# Tuning a nanobody against a Bacillota phosphoesterase

The starting design is a 121-residue nanobody (VHH) that sits against a phosphoesterase from Bacillota, with CDR2 along the target's strands and CDR3 reaching its helices. All structures and binding changes here are computed predictions, not measurements.

Target: MKIGVISDTHIPRASKAVPKEVFKIFSGAELIIHAGDIVEEAAIKELESIAPVIAVHGNRDSEELKSSLPENRILTLKGFRIGVLHGHGEKGTTLSRMPEFFKDEALDCIIFGHSHIPYNQMINNTLYFNPGSPTAKKRQKYPSVGIIVLDNEIHASIEYLQTK

Starting nanobody: QVQLQESGGGLVQPGGSLRLSCAASGRIGKGEFMSWFRQAPGKEREFVATALVSNDAIFYADSVQGRFTVSRDNAKNTVYLQMNSLKPEDTAVYYCAIGNWIGGRPKYKYWGQGTQVTVSS

Backbone model:
């Protein structure tokens, strides 16, 4: 099962549309997970041409999106339990907030965003995964998305966009 | 128009099992999915489970996780809910629904009539 993972698209503020390379990278995905800071629903609708989009809201999302999308989701995919949360908050770092939020859950993977910093590491038998942002305006190769492939294991990669 | 017919409800003792079925009268579209909801007396309708993508993208409510299993037979346009380790709080009318995933959220367009599940000794 191939899953496209994306976060912090900030459309239309950071870009007028989802970068075209994302559609190439997500080709053949059965599901797309958006970890928040979408800004306008139009970005979700573009991605829905590929696969169903599972989304949570972020701190920069409109009040409409905040009221209609949940703060978090827990998914069961190929027998793996996967948590999704944007990860914004006032105390600590984005990464440090994840274990506390999901402390009562037995999760195989936590997908988050907010920091715009790609992250892909196993900690205490839980995979922590941040795809970065496909529209990041940082220097060098920070525009990115993620791919997760589920079979007998969780295989996760950060996919960098060629265009800056 | 799609009509949904639930079946398999009944009376069962705590710890028992039931299998619900929901048959669709027409073709289910490529971007459509099927879900289970329930409504207990005096409560609002609540989400139970969804089979979003070929049984691989499955959502469960926390209260049923590990006890309930959703499955889909695309040849029969039918979704099933296997309910194990039933508890008195699972007593409700169970509804099947068809929806689309639009704007990152479910939009339900067809609902079944419901089937009663009663868990009592």

Numbering is sequential along each chain, not an antibody scheme. In CDR2, Asp56 forms a salt bridge with target Lys78 but lies near the like-charged target Glu30. Ile58 makes a backbone-to-backbone hydrogen bond with target Thr76, and Phe59 rests on target Leu75. In CDR3, Trp101 covers target Pro52 and Ile54 and hydrogen-bonds to the target's Val53 backbone. The Gly103 and Gly104 backbones bond to target Glu48, while Arg105 engages target Glu41 and Ser68.

Every mutation is in the nanobody, and each trial is compared with the parent, the best design so far.

## Trial 1: G31R + L52F

G31R + L52F is predicted to bind more tightly and becomes the parent. Gly31 in CDR1 had no stable contact, whereas arginine reaches the backbone of target Glu48, Ser49 and Ile50, where carbonyls suit its hydrogen-bond donors. In CDR2, Leu52 only grazed the target, while the larger phenylalanine lies against target Pro52 and Ile54. Trp101 also picks up target Arg73. Either mutation could be responsible.

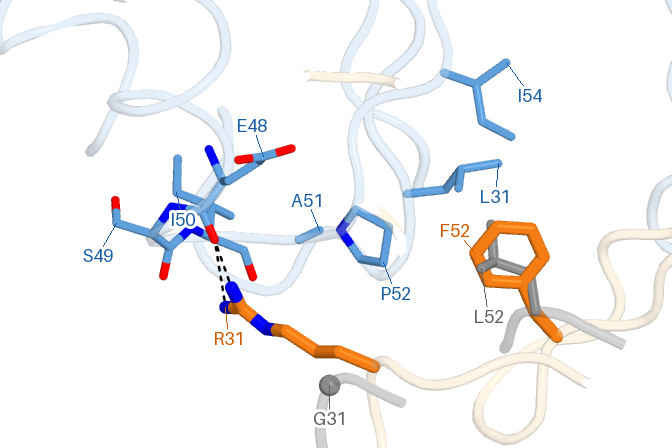
G31R + L52F near target Glu48, Ser49, Ile50, Pro52 and Ile54, with old side chains gray, new ones orange and target residues blue. Here and below, any dashes link polar atoms that lie close in one sampled model; the text follows the consensus of the predictions, so the two can differ.

## Trial 2: I58S + W101V

I58S + W101V gives a large predicted loss, and no reliable pose emerges. Ile58 bonded to target Thr76 through its backbone, which serine could also do. Valine, however, lacks both the broad ring that Trp101 laid on target Ile54 and Arg73 and its NH donor. That makes W101V the likelier cause, though it is not isolated.

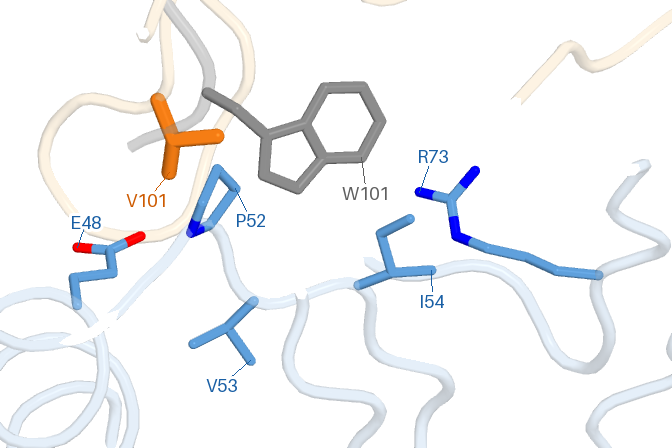
W101V near target Val53, Ile54 and Arg73, with the variant laid onto the parent's pose.

## Trial 3: I102V + G104V

With I102V + G104V, predicted binding is much weaker, and the placement is uncertain. In the parent's CDR3, Ile102 only brushes target Glu48, while the Gly104 backbone bonds to it. A branched valine may crowd the target's helices or restrict a turn that glycine makes easily.

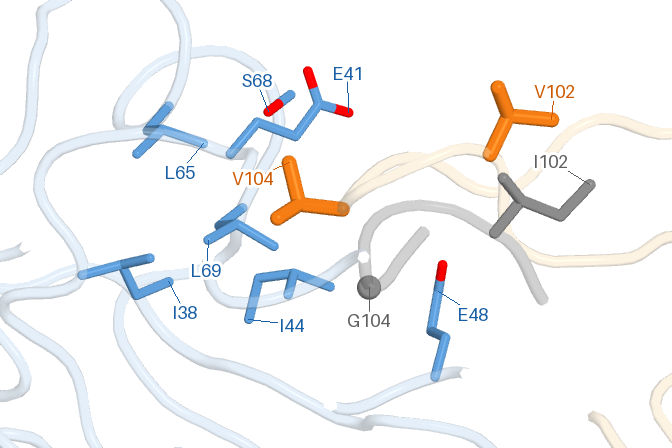
I102V + G104V near target Glu41, Ile44, Glu48 and Leu69.

## Trial 4: F52K + G103D

F52K + G103D is predicted to bind far more weakly, with no trustworthy pose. Lysine puts a charge where Phe52 met the nonpolar target Pro52 and Ile54. Aspartate adds a negative charge where the Gly103 backbone bonded to target Glu48, itself negative. Both mismatches are plausible causes.

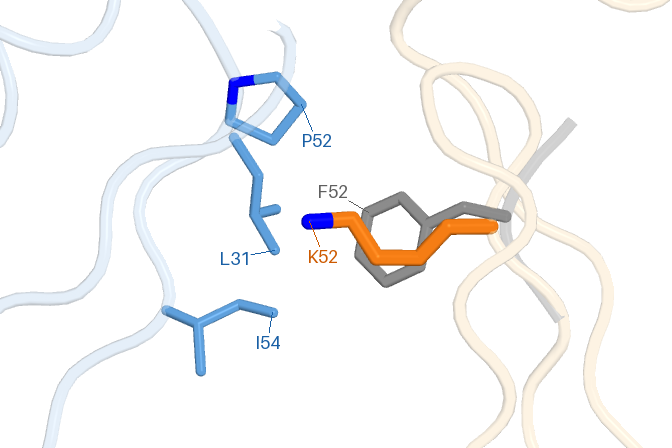
F52K near target Leu31, Pro52 and Ile54, with the variant laid onto the parent's pose.

## Trial 5: M34I + N55P + G104V

The result for M34I + N55P + G104V is a large predicted loss, without a dependable pose. Met34 in CDR1 had no lasting contact. Asn55 in CDR2 touched target Met1 and bonded to the target's Glu30 backbone, a bond proline cannot donate. G104V recurs from trial 3, which casts suspicion on it without proving it responsible.

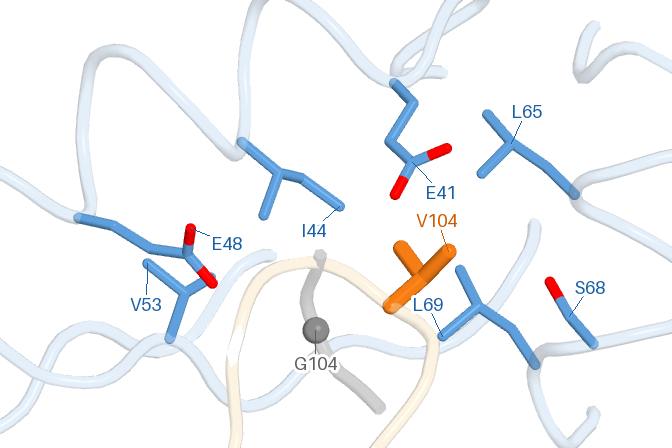
G104V near target Glu41, Ile44, Glu48 and Leu69.

## Trial 6: R31G + G104P

R31G + G104P is expected to bind much more weakly, and its position on the target is unresolved. Reverting Arg31 removes the side chain that bonded to the target backbone at Glu48, Ser49 and Ile50. Proline at 104 stiffens the loop and lacks the backbone NH that glycine could offer target Glu48. The two effects cannot be separated.

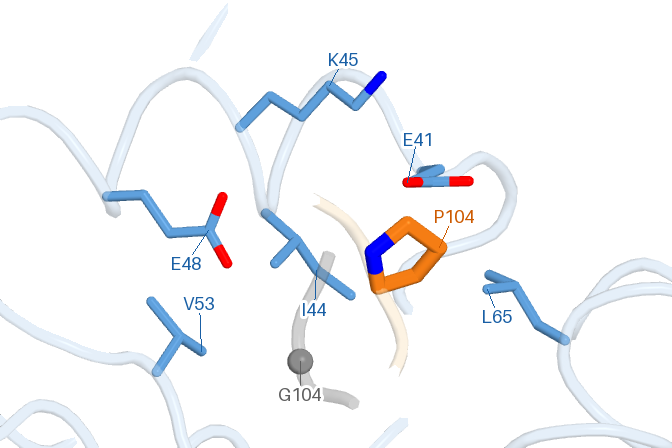
G104P near target Ile44, Glu48 and Val53, with the variant laid onto the parent's pose.

## Trial 7: E32N + I58S + G103L

E32N + I58S + G103L brings a predicted gain and is carried forward. Leu103 keeps the backbone bond to target Glu48 and adds packing against target Glu41 and Lys45, whose side chains have nonpolar stems. Ser58 retains the backbone bond to target Thr76, and CDR1 position 32 makes no stable contact either way.

Phe59 loses its contact with target Ile54, and Trp101 its contact with target Arg73. Leucine's packing is the most visible explanation, though unproven. Serine's acceptability here also points to W101V as the problem in trial 2.

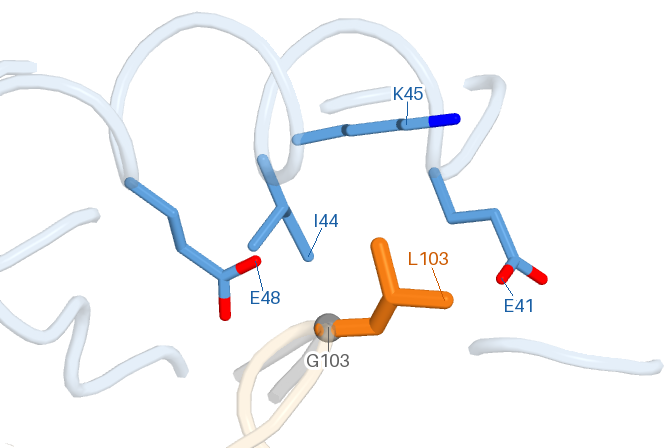
G103L near target Glu41, Ile44, Lys45 and Glu48.

## Trial 8: S58I + W101A

For S58I + W101A, the prediction is a large loss, with no reliable docking. Isoleucine at 58 already paired with target Thr76 in earlier parents. The stronger suspect is therefore alanine, which can replace neither Trp101's packing on target Ile54 nor its bond to the target's Val53 backbone.

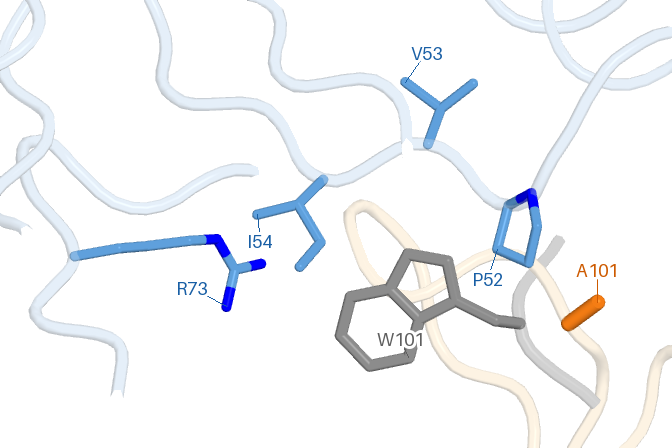
W101A near target Pro52, Val53, Ile54 and Arg73.

## Trial 9: G29D + N55P

G29D + N55P is predicted to bind more tightly, making it the new parent. Position 29 in CDR1 has no stable contact before or after. Pro55 gives up asparagine's bond to the target's Glu30 backbone but nestles against target Met1, Glu30 and Leu31. Asp56 trades packing on target Lys78 for a backbone-to-backbone bond with it, and Trp101 regains target Arg73.

Proline may help shape CDR2, although its contribution is not isolated. It now looks an unlikely cause of trial 5's result.

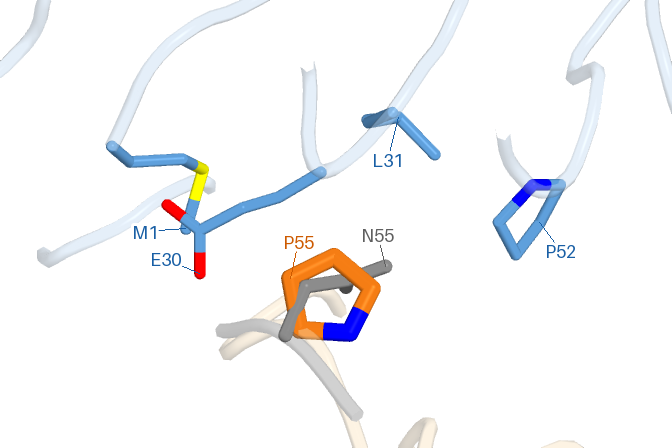
N55P near target Met1, Glu30, Leu31 and Pro52.

## Trial 10: L103N + R105S

L103N + R105S produces a large predicted loss. Asn103 keeps leucine's contacts with target Lys45 and Glu48 and adds a hydrogen bond to target Glu41. Ser105, though, only skims the surface, where arginine formed salt bridges with target Glu41 and Glu64 and bonded to target Ser68. Gly104 gains a backbone bond to target Glu48, while Asp56 loses its bond to target Lys78. Removing the positive charge from this acidic patch is probably the main cost.

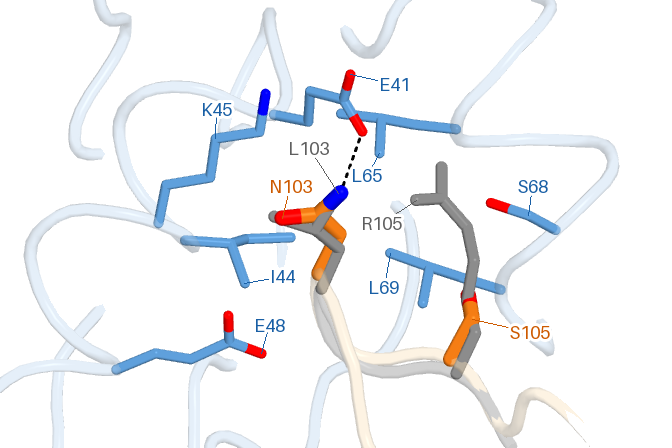
L103N + R105S near target Glu41, Lys45, Glu48 and Ser68.

## Trial 11: P106L

P106L alone is predicted to bind more weakly. Neither residue at this CDR3 position makes a stable target contact, but Trp101 gains packing on target Val53 and loses target Arg73. Proline may help hold the loop in shape, though the contacts do not establish that.

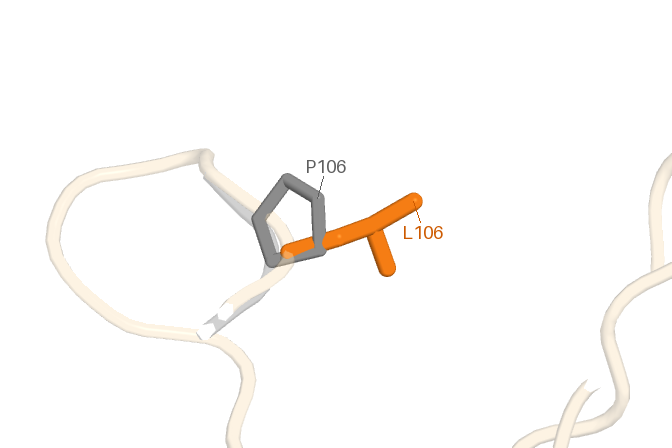
P106L, with no target residue close enough to be drawn.

## Trial 12: A57S + I102L + R105S

Predicted binding falls sharply with A57S + I102L + R105S, and the pose is uncertain. Ala57 in CDR2 only grazed target Thr76 and Leu77, as Ile102 did target Glu48. R105S again removes the charge that paired with target Glu41 and Glu64, making it the leading suspect.

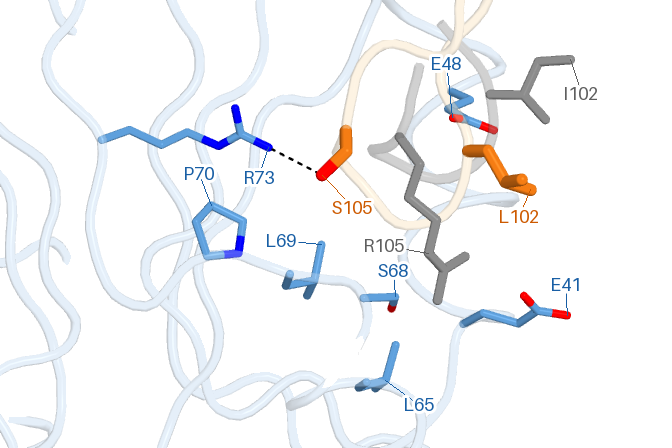
I102L + R105S near target Glu41, Glu48, Ser68 and Leu69.

## Trial 13: W101V + G104V

W101V + G104V is predicted to bind much more weakly. Val101 only brushes target Glu48, abandoning tryptophan's contacts with target Val53, Ile54 and Arg73. Val104 packs against target Glu41, Ile44 and Leu69, where glycine made little contact. However, Leu103 loses target Lys45 and Glu48, and Pro55 loses target Leu31. The added bulk may gain contacts by displacing its neighbors.

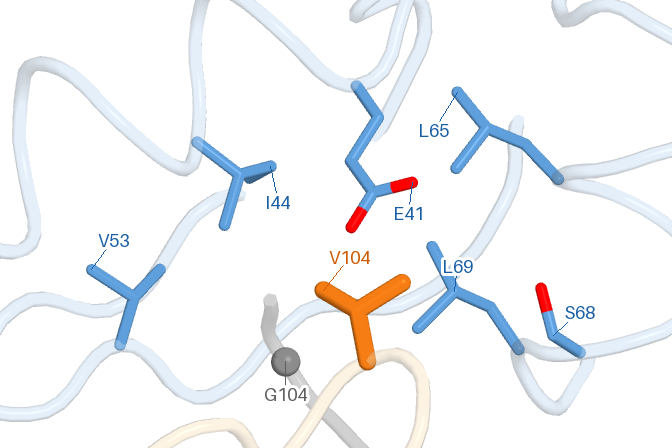
G104V near target Glu41, Ile44, Val53 and Leu69.

## Trial 14: W101Y + G104H + R105K

W101Y + G104H + R105K comes out as a predicted loss. Although aromatic, Tyr101 reproduces none of tryptophan's contacts and only grazes target Glu48. His104 bonds to target Glu41 and Glu48 and packs against target Ile44 and Leu69. Lys105 preserves the salt bridges but loses target Ser68.

Phe52 gains target Leu31 and Pro52, while Leu103 and Pro55 lose the same contacts as in trial 13. Histidine's new bonds may explain why this predicted loss is smaller.

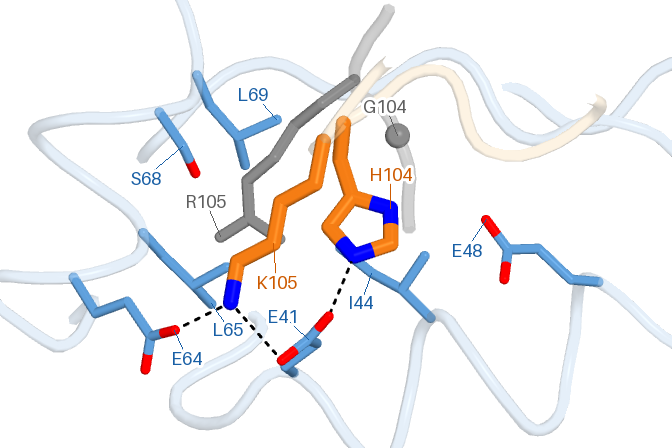
G104H + R105K near target Glu41, Glu48, Glu64 and Ser68.

## Trial 15: F52M + I102Y

F52M + I102Y shows a large predicted loss. Flexible methionine makes only glancing contact where phenylalanine sat on target Ile54, and Tyr102 engages target Glu48 no more than isoleucine did. Gly104 gains a backbone bond to target Glu48, but Trp101 loses its bond to target Val53, Asp56 its backbone bond to target Lys78, and Phe59 its packing on target Arg73. Either mutation could have unsettled both loops.

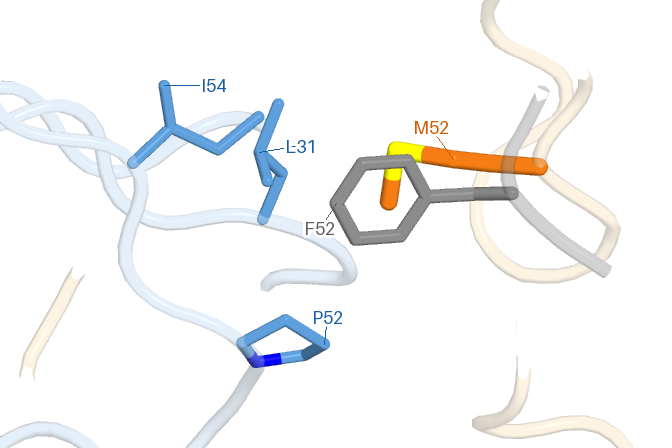
F52M near target Leu31, Pro52 and Ile54.

## Trial 16: S58A

S58A by itself is predicted to bind far more weakly. The backbone bond to target Thr76 survives, Asp56 loses its backbone bond to target Lys78, and Gly104 gains one to target Glu48. These shifts do not clearly explain so large an effect, especially since earlier parents carried isoleucine, which also lacks serine's hydroxyl.

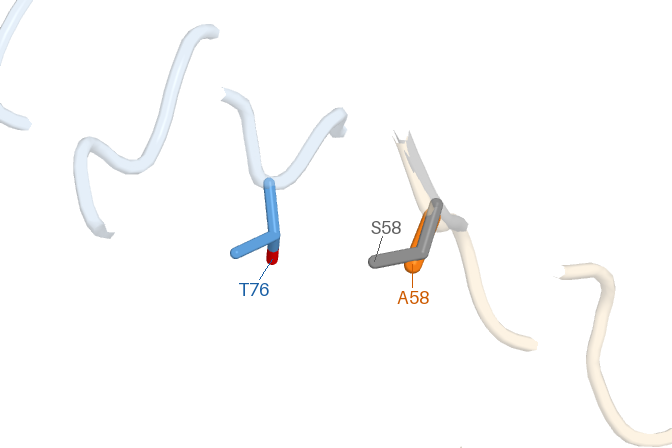
S58A beside target Thr76.

## Trial 17: F33I

F33I yields a predicted gain and is kept. Neither residue at this CDR1 position makes a stable target contact, so the contacts offer no explanation. An indirect effect on loop packing is possible.

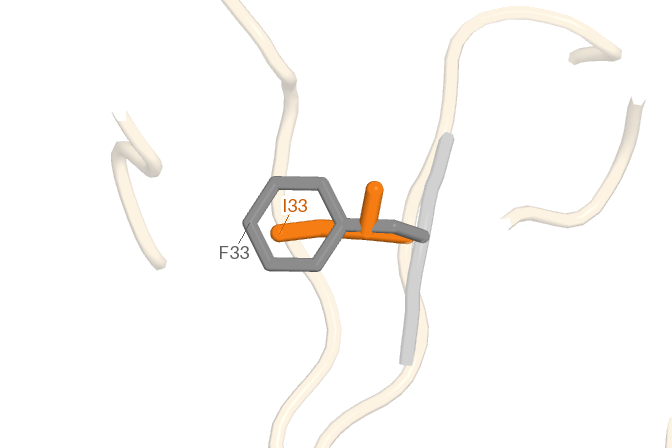
F33I, with no target residue close enough to be drawn.

## The final design and what the target favors

The best design comes from trial 17 and carries G29D + G31R + E32N + F33I + L52F + N55P + I58S + G103L. It is predicted to bind much more tightly than the start, with a confidently modelled interface.

Final nanobody: QVQLQESGGGLVQPGGSLRLSCAASGRIDKRNIMSWFRQAPGKEREFVATAFVSPDASFYADSVQGRFTVSRDNAKNTVYLQMNSLKPEDTAVYYCAIGNWILGRPKYKYWGQGTQVTVSS

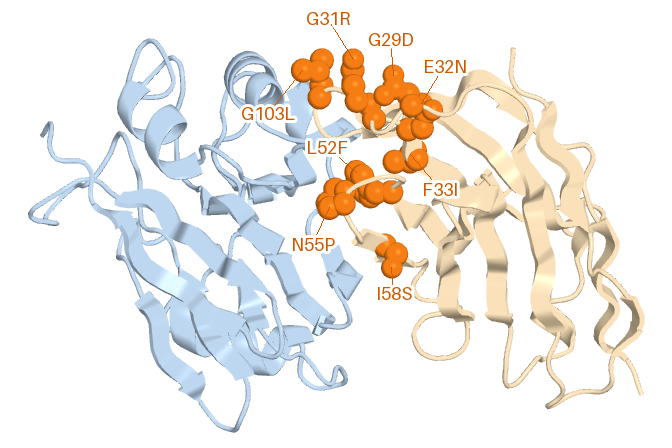
The final complex, with the target pale blue, the nanobody pale orange and side chains that differ from the start as orange spheres.

Along the target's strands, the predictions favor aromatic packing and backbone pairing. Nanobody Trp101 and Phe52 cover target Ile54, with the tryptophan also bonding to the target's Val53 backbone. Phe59 rests on target Arg73 and Leu75, and compact Pro55 fits against target Met1, Glu30 and Leu31. Asp56 and Ser58 pair their backbones with target Lys78 and Thr76.

At the helices, the predictions favor a long, positive side chain at nanobody position 105, where arginine reaches target Glu41 and Ser68. They also favor leucine at 103, against target Ile44 and Lys45 with its backbone bonded to target Glu48, and glycine at 104. CDR1 has no stable contacts in the final model, even through Arg31, yet isoleucine at 33 is preferred to phenylalanine.

The clearest changes to avoid are S58A and P106L, each a predicted loss on its own. Replacing Trp101, Phe52, Gly104 or Arg105, or placing an acid at 103, also always accompanies a predicted loss, although each was tried only alongside other mutations.